Antibody Fv variants against a transcriptional regulator

The target is a transcriptional regulator, or possibly one domain of it. The site engaged by the antibody combines an exposed loop, rich in charged residues, with a helical surface that offers both nonpolar and polar side chains. All structures here are computed, and the outcomes reflect a predicted score for the interface rather than any measurement of affinity.

Target sequence: MSFLKKLFGGGNDGDTKDGGDKVLGEEGYKGFTIKALHMQAGSELQLAGLIEKEIDGELKTYRYVRADRMSSKDDLIPLALSKGRQIIDEQGEQIFK

Starting Fv: VH: QVQLVQSGAEVKKPGSSVKVSCKASGYTFTNYAISWVRQAPGQGLEYLGIIYLLVDRANYNEKFKGRVTITADKSTSTAYMELSSLRSEDTAVYYCARYDDGGSSPNGALDVWGQGTMVTVSS VL: DVVMTQSPLSLPVTLGQPASISCRSSQSRVENGGISHLYWFQQRPGQSPRRLIYENRYVDSGVPDRFSGSGSGTDFTLKISRVEAEDVGVYYCMQDRGNYLTFGQGTKLEIK

A model of the two together, with the target as the first chain:
């Protein structure tokens, strides 16, 4: 249930400690999945995300971490997703190489 | 093609305020932030603050907290920086510059700069 | 707070010779649990600053290939392999740390 709540609600209390990155929000974009990640930087959150796509039966992943820091998840989530969209628009599947 | 065009030079008296505009063109305004940087005559560059257009959030250099207000009008793709309680040491050229958070993107911070706005504070 | 220290502050160079400018950060790019990036800017006399190098190593579009950036940790270098007359100006390093931008003092490059 916590995995499904993360998929629908993002950033919920159901985040797991099982070694996965905490996902604050996500969206599909041009056949990719973009995930806004929880990454603590002192008292703030670092802007970070993950782009995923299944290619030839294999899940390809690309992590990006930006210099930006925010104190609010409400600000960070749209910014992280927007950066994921920009990366996909500029580079497409080349990000997995 | 990407451009930042700033408002013209200003002469101000101490204790007043100034508002500098920065009009963006040639790109999607909300995909980037706008940073403000100043340069006093013969001096180096000094960061004032930033506004993230997508979420309408401004952050400031603590040195200027309480005197600097950064805003934007998305309908005109224009950012503004207002500095209040002006002093003679605020005499400087004020720049806006486009900001992308760094990382794997080719854009990064301060890739495009406005032409600068001279603000002179004198009695 | 982060302090960016450039060396030298004044750099007279003979045309066609190499030039090297150092930039040192008082804090590592990864300190305080964050990520930061290092940039180089050129300001020609009477002009706005222009970005040359982003993320310490990538040369911007339209910047001549005689410019390069290197370094890691707290120590960074801008190199010009062969100085030309158009290179006269002031060079700034900058660290971006969570949208907290810190510039070095500048290095004035002049032709002697």
């Amino acid at each position: 249930m916590s995995f499904l709540k993360k998929l629908f609600g993002g950033g919920n209390d159901g985040d797991t400690k099982d070694g996965g990155d905490k996902v604050l929000g996500e969206e599909g974009y041009k056949g990719f999945t973009i995930k806004a990640l929880h990454m603590q930087a002192g008292s703030e959150l670092q802007l970070a995300g993950l782009i995923e796509k299944e290619i030839d039966g294999e899940l390809k992943t690309y992590r990006y971490v930006r210099a930006d820091r925010m104190s609010s998840k409400d600000d960070l989530i749209p910014l992280a997703l927007s950066k994921g969209r920009q990366i996909i628009d500029e580079q497409g599947e080349q990000i997995f190489k | 093609q990407v451009q930042l065009v700033q408002s013209g030079a200003e002469v101000k008296k101490p204790g007043s305020s100034v508002k500098v505009s920065c009009k963006a063109s040639g790109y999607t305004f909300t995909n980037y932030a706008i940073s403000w940087v100043r340069q006093a005559p013969g001096q180096g560059l000094e960061y004032l603050g930033i506004i993230y257009l997508l979420v309408d959030r401004a952050n400031y250099n603590e040195k200027f907290k309480g005197r600097v207000t950064i805003t934007a009008d998305k309908s005109t793709s224009t950012a503004y920086m207002e500095l209040s309680s002006l002093r003679s040491e605020d005499t400087a050229v004020y720049y806006c510059a486009r900001y992308d958070d760094g990382g794997s993107s080719p854009n990064g911070a301060l890739d495009v700069w406005g032409q600068g706005t001279m603000v002179t504070v004198s009695s | 707070d982060v302090v960016m220290t450039q060396s030298p502050l004044s750099l007279p160079v003979t045309l066609g010779q190499p030039a090297s400018i150092s930039c040192r950060s008082s804090q590592s790019r990864v300190e305080n649990g964050g990520i930061s990036h290092l940039y180089w800017f050129q300001q020609r006399p009477g002009q706005s600053p222009r970005r040359l190098i982003y993320e310490n190593r990538y040369v911007d579009s339209g910047v001549p290939d005689r410019f390069s950036g290197s370094g890691s940790g707290t120590d960074f270098t801008l190199k010009i392999s062969r100085v030309e007359a158009e290179d006269v100006g002031v060079y700034y390093c900058m660290q971006d740390r969570g949208n907290y931008l810190t510039f070095g003092q500048g290095t004035k490059l002049e032709i002697k």

Residues are numbered sequentially along each chain, not by an antibody numbering scheme. In the starting model, heavy-chain Y52, L54, V55 and R57 of CDR-H2 cover target D68, M70, D75, P78 and L79. CDR-H3 meets target R66 and K83, largely through charged and backbone contacts, while CDR-H1 reaches target K83 and Q86. The light chain lies along the target loop around A67 and R69. Each round modifies the best design so far and is compared with it.

Round 1 makes the heavy-chain substitution S104M, and the score is essentially unchanged. This CDR-H3 serine hydrogen-bonds to target Y62, whereas methionine rests against the same tyrosine. The backbone of heavy-chain N31 also loses its hydrogen bond to target K83. The new packing may roughly offset the lost polar contacts, and the starting design is retained.

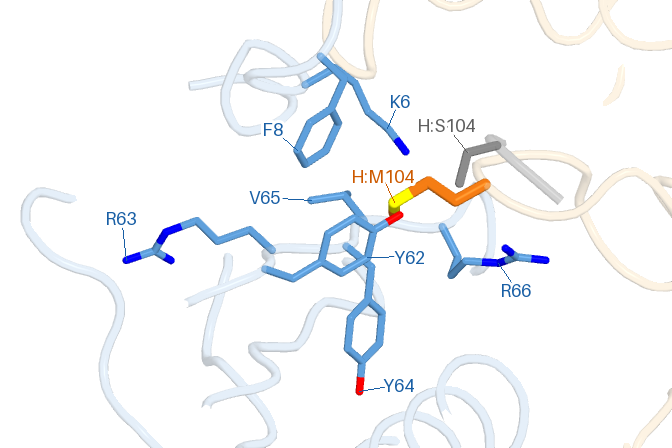
Heavy-chain S104M near target Y62 and R66, with the old binder laid onto the new pose, the old side chain in gray, the new one in orange and target residues in blue. These views use one predicted model apiece and draw its polar contacts as dashes; a bond that most other predictions lack is treated as absent in the text.

In round 2, heavy-chain V55A is expected to hurt greatly. The CDR-H2 valine sits against target D75, P78 and L79 on the helical surface, and with alanine the complex can no longer be modelled with confidence. Alanine has two fewer carbons, so it probably leaves this patch poorly filled. Valine stays.

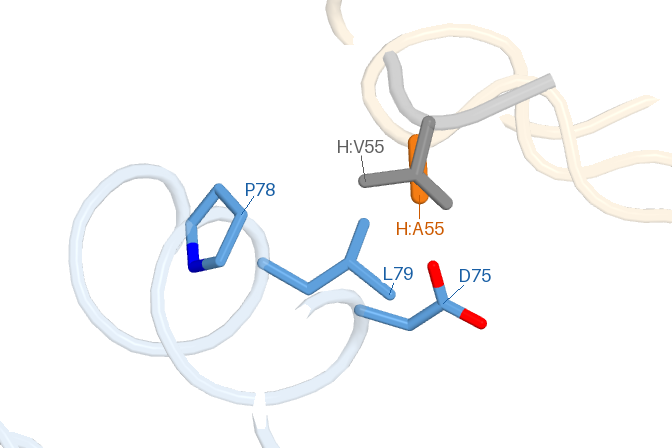
Heavy-chain V55A beside target D75, P78 and L79, with the variant laid onto the earlier design's pose.

Round 3 tests heavy-chain D101L, which is superior by the score. The CDR-H3 aspartate forms a salt bridge and a backbone hydrogen bond with target R66, but it also presses against target D68, bringing two negative charges together. Leucine gives up those contacts and makes a backbone hydrogen bond to target K83. Nearby, heavy-chain D100 loses its salt bridges to target R66 and K83, and heavy-chain N31 loses its bond to K83. An improvement despite these losses suggests that an acid next to target D68 is costly. D101L is carried forward.

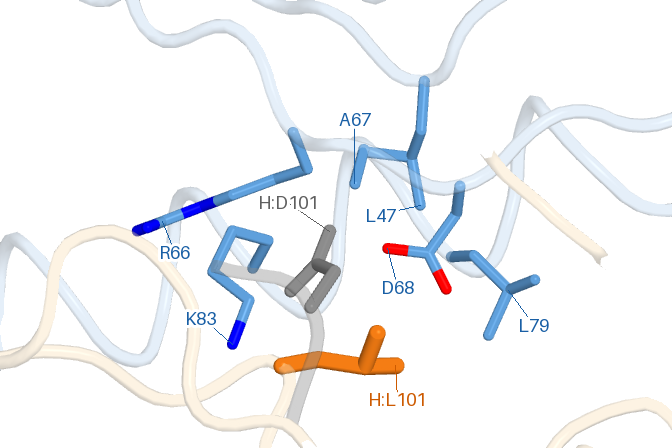
Heavy-chain D101L among target R66, D68, L79 and K83.

Light-chain G98M, in round 4, is far inferior by the score. The CDR-L3 glycine shares a backbone-to-backbone hydrogen bond with target A67, which methionine keeps while adding contact with target R69. Light-chain I35 gains packing against target V65, as does light-chain N99 against target D68 and R69. However, a salt bridge between light-chain E31 and target R69 disappears, along with the packing of heavy-chain R57 against target D75. The added bulk may disturb more useful interactions than it creates, and the substitution is dropped.

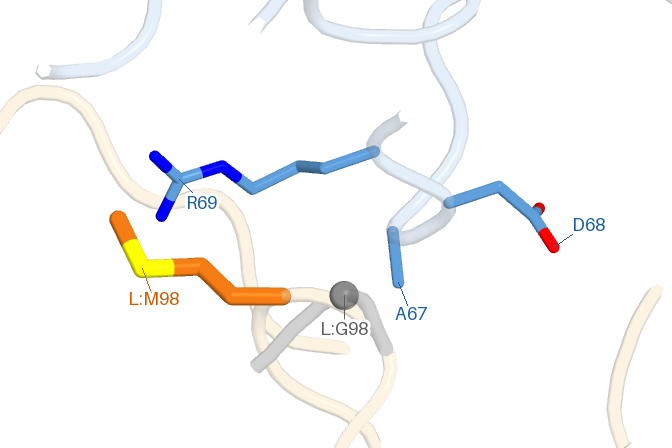
Light-chain G98M next to target A67, D68 and R69.

Round 5 introduces light-chain Y100T and comes out about level with the best design so far. Neither tyrosine nor threonine at this CDR-L3 position touches the target consistently, which probably explains why so large a change in size matters little. The neighboring light-chain N99 gains contact with target D68, to no evident benefit. Tyrosine is kept.

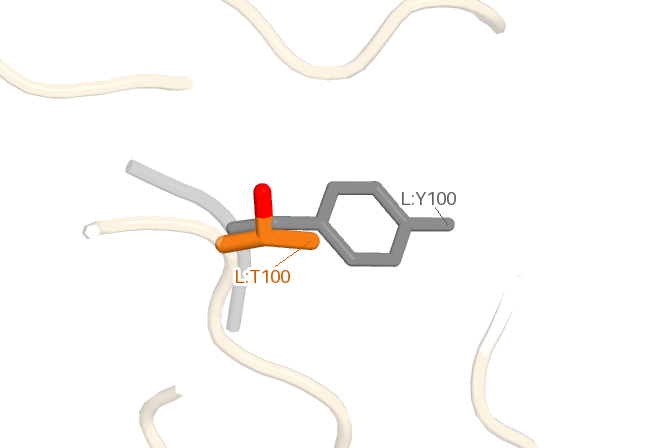
Light-chain Y100T, with no target residue near enough to be drawn.

With heavy-chain Y52V, round 6 gives a design much inferior by the score. This CDR-H2 tyrosine hydrogen-bonds to target D68 and lies against D68, M70 and L79, linking the loop and helical parts of the site. The valine variant has no reliable predicted placement. Valine lacks both the reach of the ring and the hydroxyl, and either loss could be responsible. The substitution is not kept.

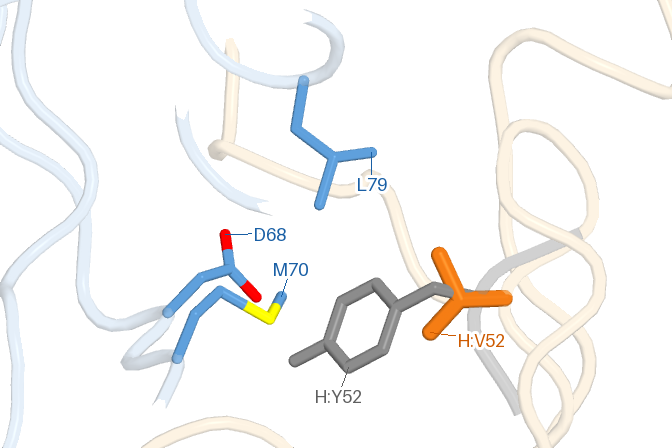
Heavy-chain Y52V with target D68, M70 and L79.

Round 7 makes heavy-chain L54G, a change expected to hurt severely. Leucine here in CDR-H2 covers target P78 and L79, and without it the prediction does not settle on a trustworthy complex. Glycine removes the nonpolar side chain and may also make the loop more flexible. Leucine remains.

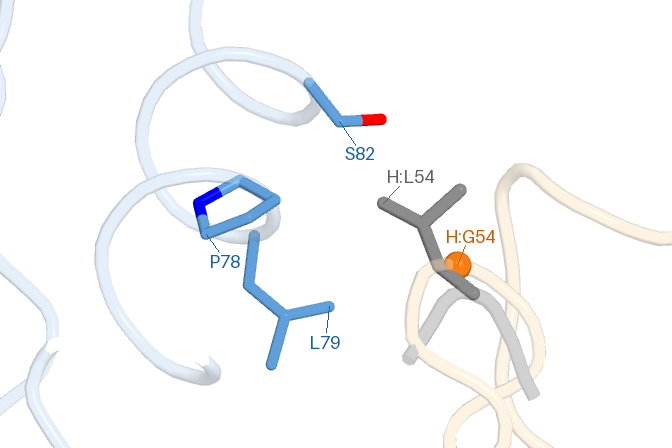
Heavy-chain L54G facing target P78, L79 and S82.

In round 8, heavy-chain G103F is inferior by a wide margin in the score. The CDR-H3 glycine only grazes target R66, K83, Q86, I87, E90 and Q91, while phenylalanine settles against R66. That added contact does not explain the decline. One possibility is that the loop needs the small size or backbone freedom of glycine to lie close to the target. Glycine is retained.

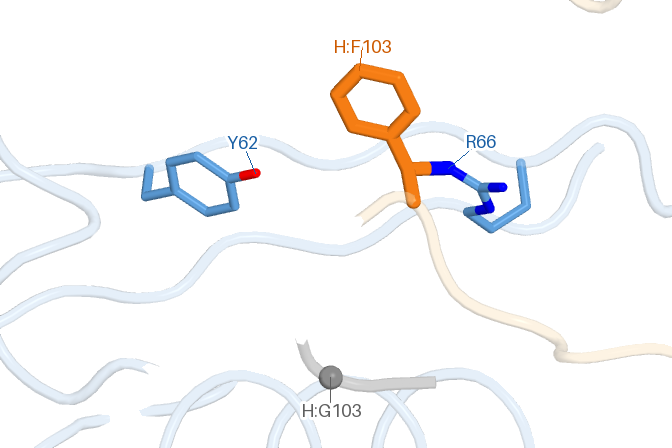
Heavy-chain G103F near target Y62 and R66, with the old binder laid onto the new pose.

Round 9 tries light-chain G98K, which is expected to hurt substantially. The glycine's backbone hydrogen bond to target A67 is lost, and lysine lies against target R69, placing positive charge beside positive charge. Light-chain N99 gains contact with target D68. Repulsion may contribute, but uncharged methionine also fares badly here, so the simpler inference is that this position has little room for a long side chain. Glycine stays.

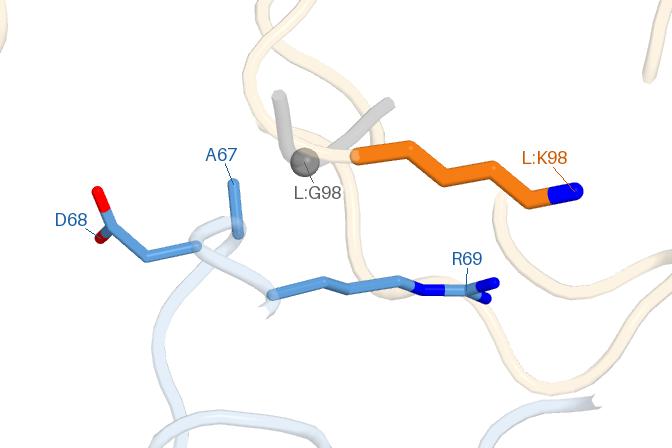
Light-chain G98K alongside target A67, D68 and R69.

Light-chain D96Q, in round 10, is expected to help. The CDR-L3 aspartate makes only marginal contact with target A67, whereas glutamine packs against it. In addition, heavy-chain Y99 gains a hydrogen bond to target D68. The longer, neutral side chain plausibly reaches the target loop better and is easier to shield from water than a charged one. D96Q joins heavy-chain D101L in the best design so far.

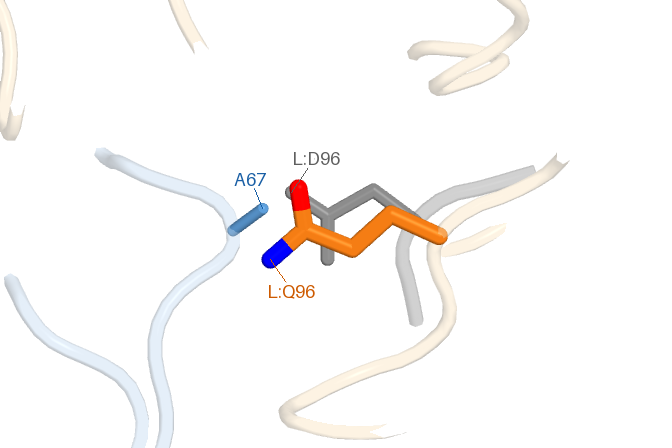
Light-chain D96Q beside target A67.

Round 11 combines heavy-chain Y52V/light-chain E31N, and the result is far inferior by the score. The pair removes the tyrosine that contacts target D68, M70 and L79, as well as the CDR-L1 glutamate that forms a salt bridge with target R69. No dependable binding arrangement is predicted. Since Y52V is already very damaging alone, this round says little about E31N. Neither is kept.

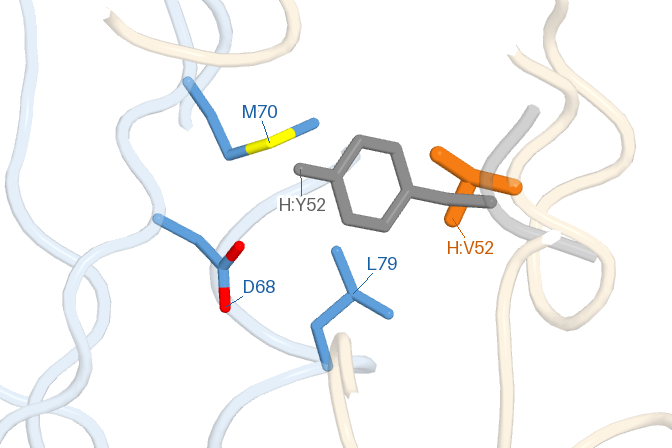
Heavy-chain Y52V near target D68, M70 and L79.

Round 12 pairs heavy-chain L53I/P106L, giving a design superior by the score. Position 53 in CDR-H2 has no persistent contact with the target as either leucine or isoleucine. In CDR-H3, P106 has none either, but leucine there reaches target Q91. Heavy-chain Y32 also gains a hydrogen bond to target Q86, and the backbone of heavy-chain G102 gains bonds to target D68 and the backbone of A67. Replacing proline may let CDR-H3 settle more closely on the site, although neither substitution is tested alone and the credit belongs to the pair. Both are carried forward.

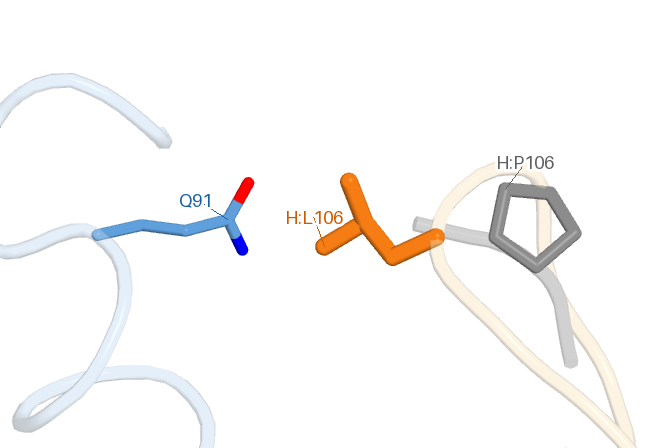
Heavy-chain P106L with target Q91.

In round 13, heavy-chain Y52G/L54Y is expected to hurt badly. The original residues together cover target D68, M70, P78 and L79, and the variant cannot be placed on the target with confidence. A tyrosine at position 54 evidently does not make up for the one removed from position 52, though its own effect cannot be separated here. The pair is dropped.

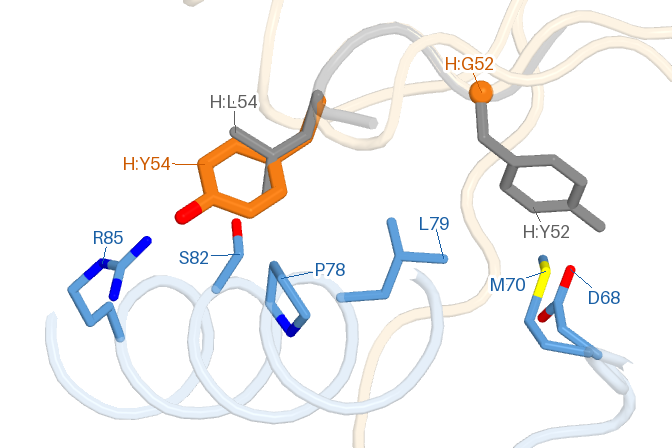
Heavy-chain Y52G/L54Y near target D68, M70, P78 and L79, with the variant laid onto the earlier design's pose.

Heavy-chain Y32N/V55E, in round 14, is greatly inferior by the score. Beforehand, Y32 in CDR-H1 hydrogen-bonds to target Q86, and V55 rests on target D75, P78 and L79. Afterward the modelled complex is too uncertain for its contacts to be read. Glutamate would bring negative charge close to target D75, and asparagine may be too short to reach Q86, but the loss cannot be assigned to either alone. Neither is adopted.

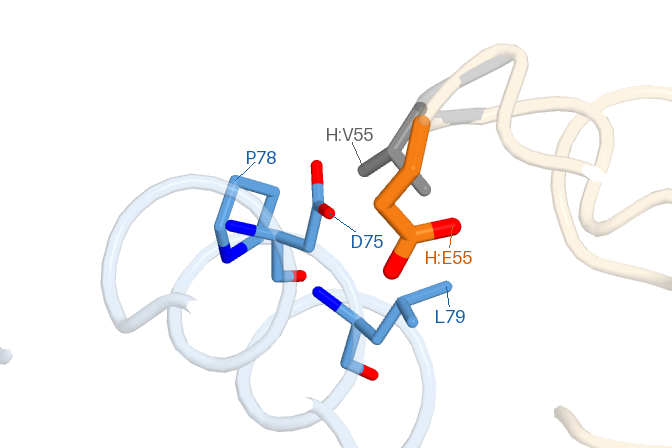
Heavy-chain V55E by target D75, P78 and L79, with the variant laid onto the earlier design's pose.

Round 15 makes heavy-chain G102L, with no appreciable change in the score. The glycine's backbone bonds to target A67 and D68 give way to leucine packing against target S82 and K83, and the antibody shifts on the site. In the heavy chain, D100 gains a backbone bond to target R66, while L101 gains contact with R66 and a backbone bond to K83. In exchange, heavy-chain Y32, L54 and D100 lose their respective contacts with target Q86, P78 and K83. The gains and losses appear to cancel, and glycine is kept.

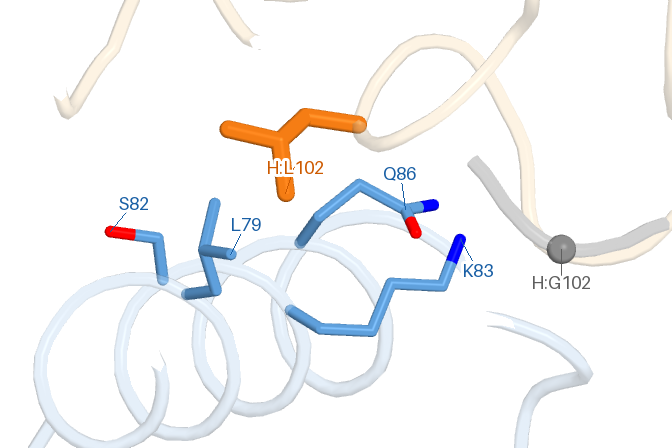
Heavy-chain G102L among target L79, S82, K83 and Q86, with the old binder laid onto the new pose.

Round 16 tests heavy-chain V55L, which is inferior by the score. Leucine touches the same target residues as valine, D75, P78 and L79, and heavy-chain S104 gains contact with target R66, so the contacts alone do not account for the result. Taken with the larger losses for alanine and the glutamate-containing pair, it suggests a patch suited to the size and compact, branched shape of valine. Valine is retained.

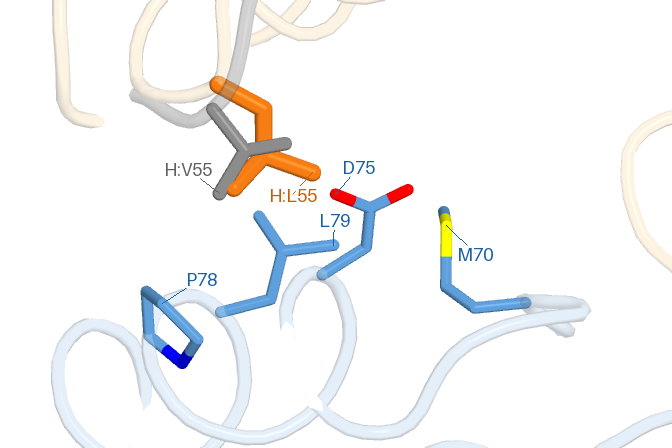
Heavy-chain V55L against target M70, D75, P78 and L79.

The best design overall is the one from round 12, carrying heavy-chain L53I/D101L/P106L and light-chain D96Q. It is far superior to the start by the score, and its interface is predicted with confidence.

Final Fv: VH: QVQLVQSGAEVKKPGSSVKVSCKASGYTFTNYAISWVRQAPGQGLEYLGIIYILVDRANYNEKFKGRVTITADKSTSTAYMELSSLRSEDTAVYYCARYDLGGSSLNGALDVWGQGTMVTVSS VL: DVVMTQSPLSLPVTLGQPASISCRSSQSRVENGGISHLYWFQQRPGQSPRRLIYENRYVDSGVPDRFSGSGSGTDFTLKISRVEAEDVGVYYCMQQRGNYLTFGQGTKLEIK

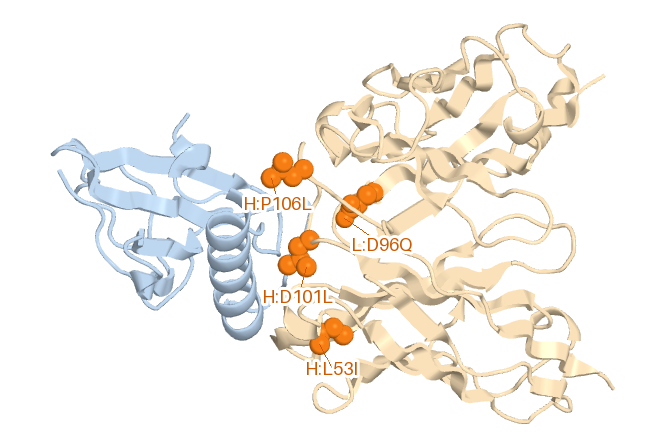
The whole final complex, with the target in pale blue, the binder in pale orange and side chains that differ from the start as orange spheres.

Against this target, the predictions favor a binder anchored by CDR-H2. Heavy-chain Y52 supplies an aromatic ring for target M70 and L79 and a hydrogen bond for D68. Heavy-chain L54 and V55 provide closely fitted nonpolar cover for target P78 and L79, and heavy-chain R57, which is never varied, pairs with target D75.

Around the target's A67 and D68, neutral side chains are favored over acids at heavy-chain 101 and light-chain 96. In the final model, heavy-chain L101 lies against target D68 and L79, light-chain Q96 meets target A67, and heavy-chain Y99 and the G102 backbone hydrogen-bond to the same loop. An acid still has a place opposite a positive charge, as heavy-chain D100 again pairs with target K83. Farther along the helical surface, heavy-chain Y32 bonds to target Q86, and heavy-chain L106, favored together with I53, reaches target Q91.

The predictions tolerate the substitutions tried at heavy-chain 102 and 104 and light-chain 100 without rewarding them. They argue against shrinking heavy-chain 52, 54 or 55, enlarging the valine at 55, and putting bulky side chains in place of the glycines at heavy-chain 103 and light-chain 98.